The starting design was a 66-residue minibinder with three helices, the third of which lay across a patch of strands and loops on a ZP domain-containing protein from Filarioidea, a group of parasitic nematodes.

Target sequence, possibly a single domain of the protein: MKSKNDQYISLVNNEVRVQIDSLTVYGGHNLSNPADNCTFTLHRTNCNKPPIEENETIAWNTRICFQWHCNIYEHAIRVENCWVGSKYHPVYLITADGCSSETTMISTPRYDSKMQKALSLGWLSVRQVGFTYLRLKCHIQICHVCDDECTLLTPPMNCTDYSNSYNHYRQIAYIS

Starting binder sequence: MREELERFLATLSVPELERLLEIVEREFARLKAGGDPDLERVNAILNQVIEALFFAKEEEEERRAR

Co-folded model of the target and the binder:
Amino acid sequence: MKSKNDQYISLVNNEVRVQIDSLTVYGGHNLSNPADNCTFTLHRTNCNKPPIEENETIAWNTRICFQWHCNIYEHAIRVENCWVGSKYHPVYLITADGCSSETTMISTPRYDSKMQKALSLGWLSVRQVGFTYLRLKCHIQICHVCDDECTLLTPPMNCTDYSNSYNHYRQIAYIS
Amino acid sequence: MREELERFLATLSVPELERLLEIVEREFARLKAGGDPDLERVNAILNQVIEALFFAKEEEEERRAR
């Protein structure tokens, strides 16, 4: 019977665990620990499925639904500054303006009418040979809905992508 | 096409969207297994149905909470 380490090696060939780091949440009016009212979860296929749990492995190139939710009265959110991989070798997914910079992995978030829930769709396709974990970190900016600045920040403007990673590959191949 | 499909999906109820999701998921799986060139188009439709169902359920829950 092979050792525990041999079993881990077999899992790394086609599967990876994703560790979601604590959200960094900033902004708003006189809020104490706003991150306590926010969640960031991953779901297989669509966001109505149960969240992927901490110790669960995910098959390479699995369709993922990314969900952010801050239940903070009269505050809207913008998902920004997301990266995946490791602290030393990050792949940035969503920029400071809230738009996706890696459309092959994640769509620009779409928001509910109250701007308190966000959904992105994509594929977890970052592969780092020899690692059993990918770290995923996002920031959330919040703002009070009565602030004029909030209407400018939420939702993000001028994001160019409407498609998932599959359409992105087709567009690149056609141009090349 | 995204805007037109999005408007159509917004007219559907949660049960209708759930049924549509099942249909499109089956079509995606069939095309993926065969390597069909339509896979990318069906994937885009699938993503839009997933988005529409998610937000339709949020609206339904808000109505019940009132």

Along that third helix, the binder's N43 and N47 hydrogen-bonded to target R63, and I50 rested against target N46 and L121. Binder F54 met target C47, Q67, K117 and L119, while F55 lay over target residues R110 to D112. Binder E51 and E58 formed salt bridges with target R110 and K117, respectively, and F28 reached from the second helix to target W123. All structures and binding effects described here came from evaluating computer-generated interfaces, and none was measured.

The first variant combined I50Q and E58D in the third helix, and predicted binding was much stronger. Q50 kept the isoleucine's contacts with target N46 and L121 and added hydrogen bonds to target R63 and the T45 backbone. D58 gave up the salt bridge to target K117 but hydrogen-bonded to target S113, including its backbone, and to Y169, despite lying near the like charge of D112. Elsewhere, binder E6, L21 and K32 gained contacts with target S165, N46 and the N61 backbone, respectively. Both new side chains seemed to suit their polar surroundings, although their contributions could not be separated. This variant became the reference, the design on which further mutations were made and against which they were judged.

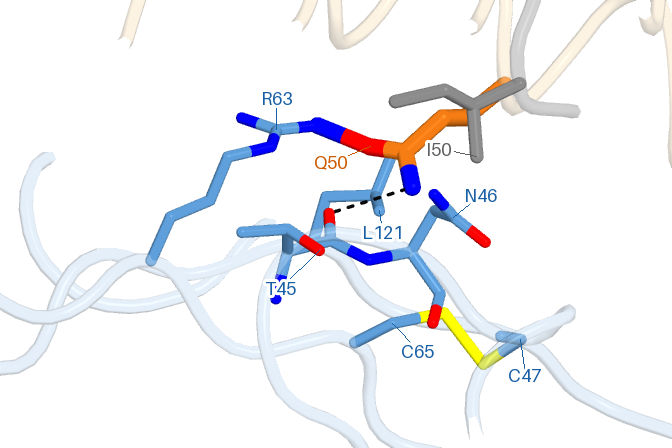
I50Q is shown near target T45, N46, R63 and L121, with the old side chain in gray, the new one in orange and target residues in blue. Dashes in these pictures mark polar contacts in a single prediction; some don't hold up in repeat predictions, and the text doesn't count them.

E40L, early in the third helix, left computed binding about the same. Glutamate and leucine both leaned on target W123, so the extra hydrophobicity apparently added little, and the reference kept E40.

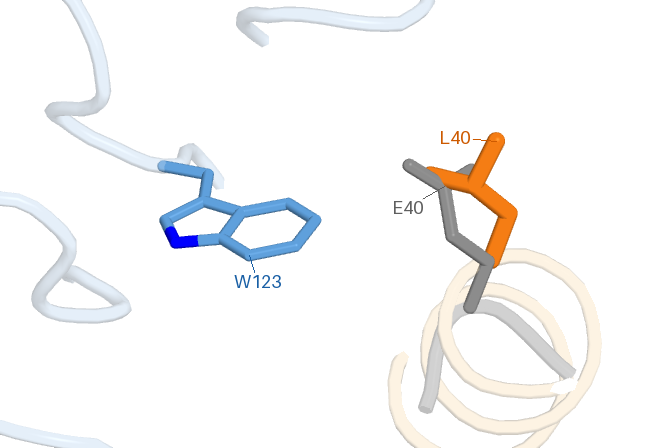
E40L is shown beside target W123.

With E25M in the second helix and E51D in the third, computed binding fell sharply. E25 had hydrogen-bonded to target N46 and paired with K49, while E51 had touched target L121 and paired with R110. Methionine cannot form a salt bridge, and aspartate has less reach than glutamate. Either could have mattered, but the binder could no longer be placed reliably, so its new contacts were unknown.

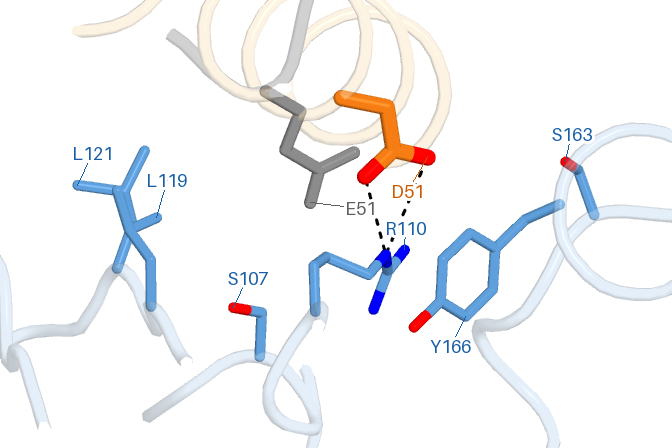
E51D is shown with target R110, L119, L121 and Y166.

E51G on its own was strongly disfavored by the calculation, and no dependable binding mode emerged. Glycine removed the side chain that had bridged to target R110 and covered part of L121. It also tends to destabilize helices, so the cost may have reflected both lost contacts and a looser third helix.

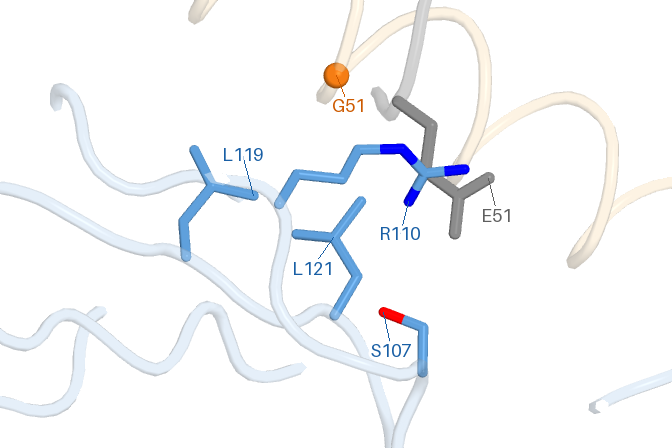
E51G is shown with target S107, R110, L119 and L121.

The variant carrying L53F and F55Q was expected to be a far weaker binder. L53 had only grazed target N48, whereas F55 had nestled against target R110, Y166 and Y169. Replacing a ring in that aromatic setting with an amide was a plausible cause, but added bulk at position 53 could also have interfered. The modelled placement was too uncertain to say more.

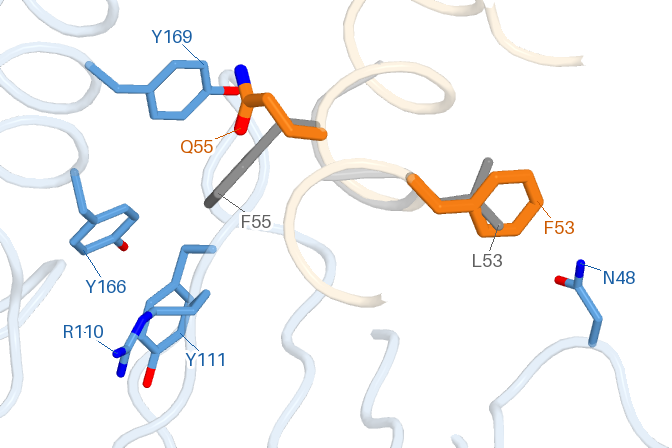
F55Q and L53F are overlaid on the earlier design's pose, near target N48, R110, Y166 and Y169.

For E6Q in the first helix together with L21K in the second, the predicted effect was strongly negative. E6 had hydrogen-bonded to target S163 and S165, and L21 had lain against target N46. A neutral amide is a weaker acceptor than a carboxylate, and lysine brought charge to a formerly nonpolar position. Without a trustworthy model of the complex, both explanations remained tentative.

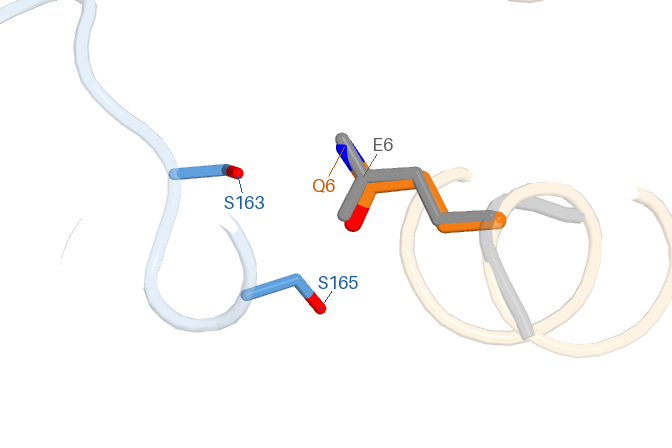
E6Q is overlaid on the earlier design's pose, beside target S163 and S165.

F54Y weakened predicted binding. In the reference, the phenyl ring sat among target R110, Y111, D112, K117, A118 and L119. Tyrosine retained K117 and L119, touched C47 and hydrogen-bonded to Q67, and the whole binder shifted. Binder R2 gained contacts with target D161 and Y162, but L21 lost its contact with target N46 and E25 its hydrogen bond to it. Accommodating the hydroxyl apparently cost more than the new bonds returned.

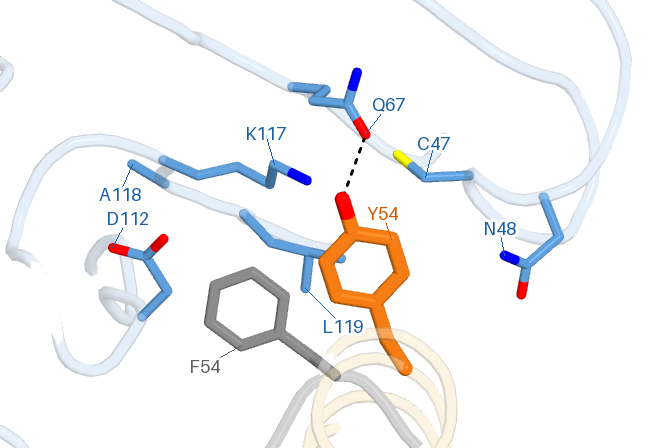
F54Y is shown among target C47, Q67, D112, K117 and L119.

Pairing E3L in the first helix with Q50L made computed binding drop steeply, and the binder's position became uncertain. E3 had only brushed target N164 and S165, while Q50 had hydrogen-bonded to target R63 and the T45 backbone. Leucine can make neither bond, which made position 50 the likelier culprit, though the pair did not establish that.

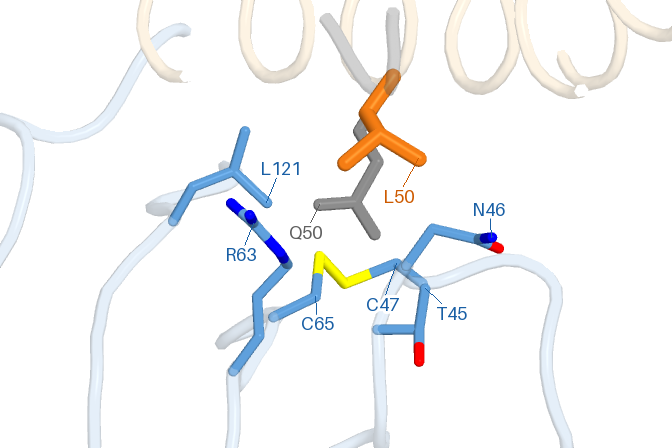
Q50L is shown with target T45, N46, R63 and L121.

L46F, in the third helix, strengthened predicted binding. The leucine had rested on target R63, whereas the phenylalanine settled against target T45, and binder Q50 lost its hydrogen bond to R63. The broad ring may have covered the threonine well enough to outweigh that loss, although the contacts alone did not make the gain obvious. This variant became the reference, carrying I50Q, E58D and L46F.

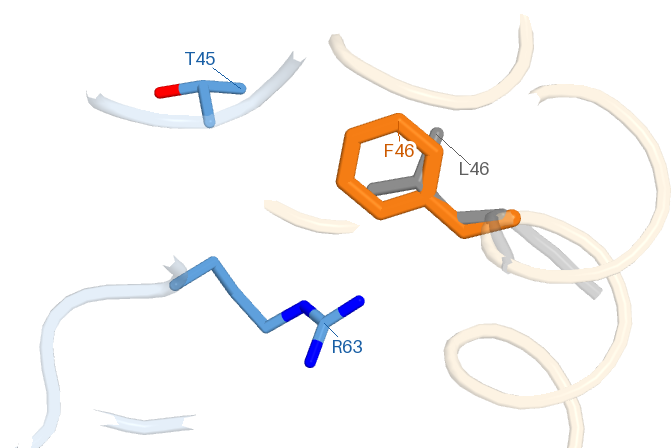
L46F is shown with target T45 and R63.

E25L combined with E62L was heavily disfavored by the calculation and gave no credible docked arrangement. E25 had engaged target T45, N46 and K49, and E62, late in the third helix, had hydrogen-bonded to target S113 and paired with K114. Leucines could supply neither the hydrogen bonds nor the salt bridges. This was again a predicted loss with a nonpolar residue at position 25, but again alongside another mutation.

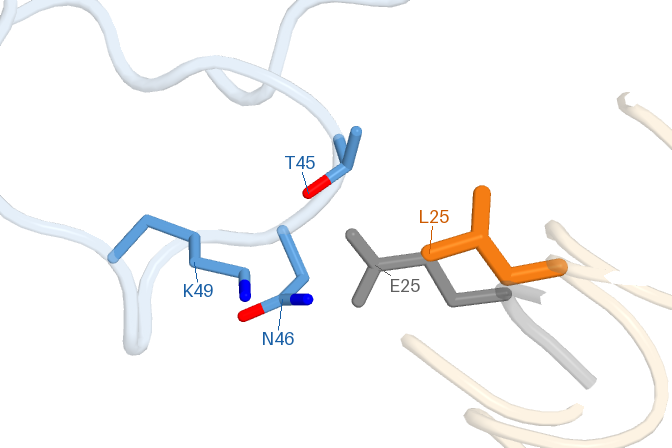
E25L is shown with target T45, N46 and K49.

E62R made essentially no difference to predicted binding. Arginine kept a hydrogen bond to target S113 while giving up the salt bridge to K114. That charge pair therefore looked dispensable, at least with a long polar side chain in place. The reference retained E62.

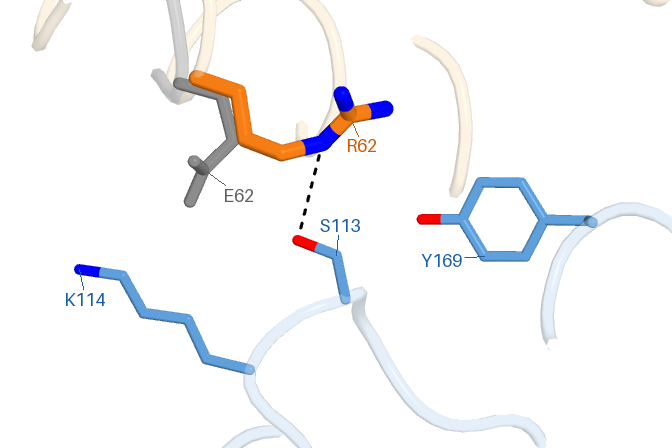
E62R is shown with target S113, K114 and Y169.

With D58Y, computed binding went down by a large margin. Tyrosine removed the like-charge pairing with target D112, hydrogen-bonded to it instead, and lay against target K114 and K117. However, the aspartate's hydrogen bonds to target S113 and Y169 were gone. I inferred that a compact acceptor fitted against this loop was worth more than relief of the apparent repulsion.

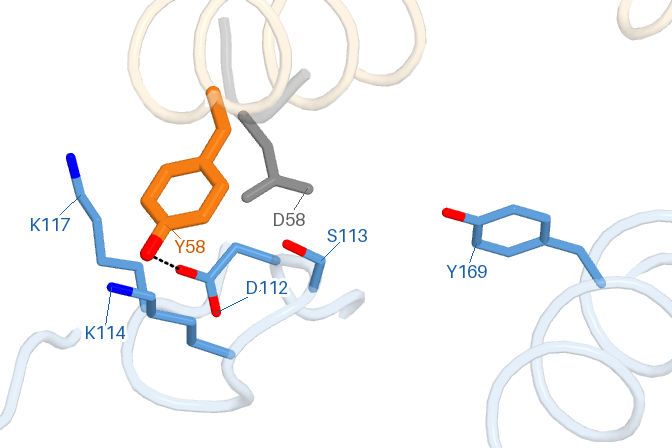
D58Y is shown with target D112, S113, K114, K117 and Y169.

Q50A together with F55L was expected to bind much more weakly. Alanine still touched target L121 but no longer N46, and leucine kept target Y166 and Y169 but not R110. Binder E25 also lost its hydrogen bond to target N46, and E61 its salt bridge to target K117, while E62 gained some contact with target S113. The smaller side chains probably left the interface underfilled, in proportions this pair could not reveal.

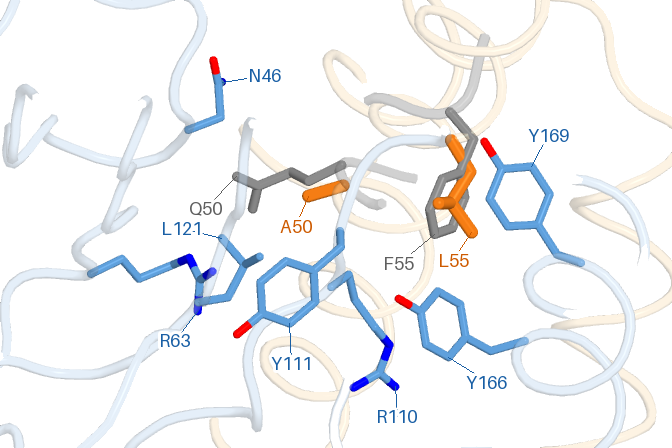
F55L and Q50A are shown with target N46, R110, L121, Y166 and Y169.

The predicted effect of F46M with E62D was markedly negative. Methionine touched target R63 as well as T45, and aspartate kept the hydrogen bond to target S113 but lost the salt bridge to K114. Binder E3 also lost contact with target N164. Since E62R had shed the same salt bridge without a predicted penalty, suspicion fell on the missing ring or the shorter reach at position 62. The modest contact changes did not explain so large a drop.

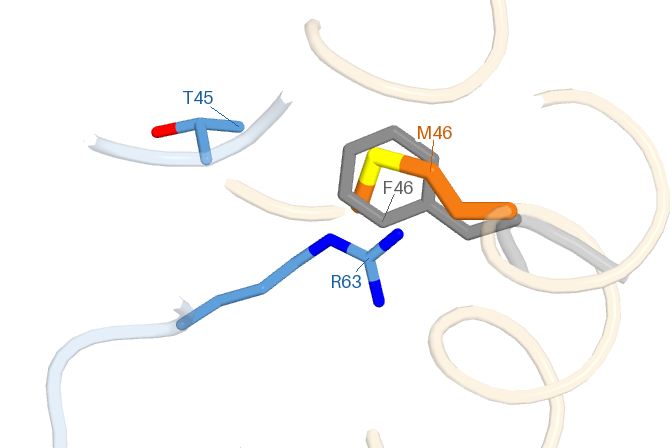
F46M is shown beside target T45 and R63.

E18R, in the second helix, was about neutral in the calculation. The glutamate had only skimmed target N48 and the arginine found no consistent partner, as one might expect at the rim of an interface. The mutation was not kept.

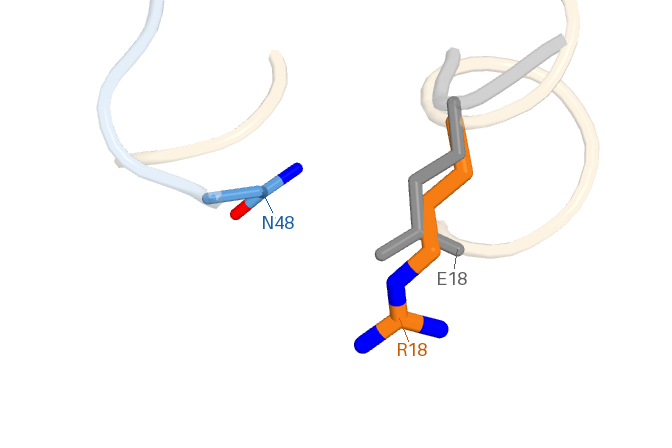
E18R is shown near target N48.

Combining Q50L and F54D gave far weaker predicted binding, with no well-defined placement of the binder. Q50 had lain against target N46 and L121, and F54 against target Y111, D112, K117, A118 and L119. Aspartate removed the ring and would have put a negative charge near D112 and the nonpolar A118 and L119. That seemed a poor match, but Q50L could have contributed too.

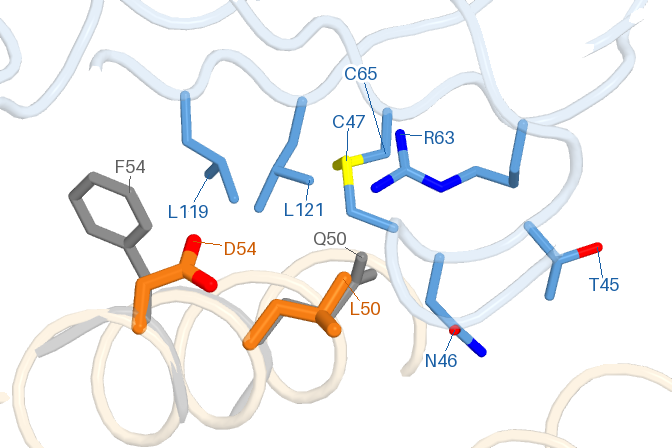
F54D and Q50L are overlaid on the earlier design's pose, near target T45, N46, R63, L119 and L121.

N43D, in the third helix, left computed binding roughly unchanged. The asparagine had hydrogen-bonded to target R63 and lain against both R63 and W123, while the aspartate made only a salt bridge to R63. The gain and losses appeared to cancel, and N43 stayed.

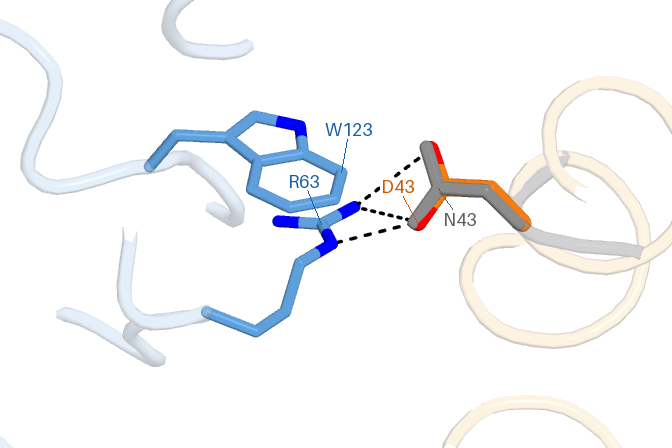
N43D is shown with target R63 and W123.

The best design overall was the reference carrying L46F, I50Q and E58D. It was expected to be a much stronger binder than the starting design, and its interface was modelled with confidence.

Final binder sequence: MREELERFLATLSVPELERLLEIVEREFARLKAGGDPDLERVNAIFNQVQEALFFAKDEEEERRAR

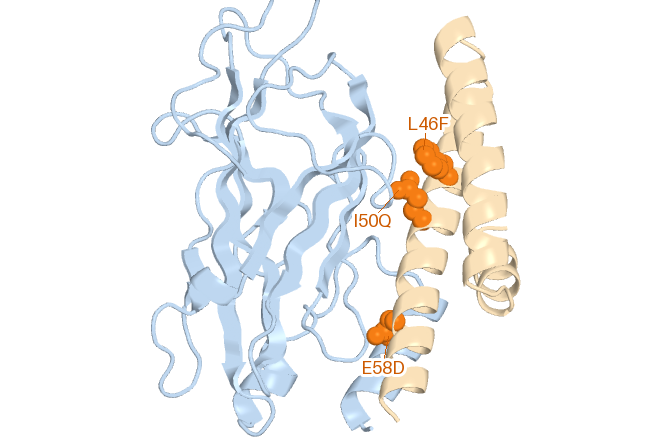
The final complex is shown with the target in pale blue, the binder in pale orange and the side chains that differ from the start as orange spheres.

For this target, the predictions favored a third helix that interleaved aromatic and polar side chains. Single mutations gave the clearest support to binder F46 against target T45, E51 paired with target R110, F54 against target Y111, A118 and L119, and a short D58 hydrogen-bonded to target S113 and Y169. Paired mutations suggested, less directly, keeping binder Q50 beside target N46 and L121, F55 among target R110, Y166 and Y169, and an acidic E25 facing target N46 and K49. Weaker evidence pointed to binder E6 at the target's serines and L21 at target N46. The binder's F28, K32 and N47 also made contacts but were never varied.

Binder positions 18, 40, 43 and 62 each tolerated a single substitution with no clear predicted gain. The calculations argued against glycine at 51, a ring hydroxyl at 54 and a bulky aromatic at 58, and, more tentatively, against shrinking the ring at 55 or putting nonpolar side chains at 25 and 50.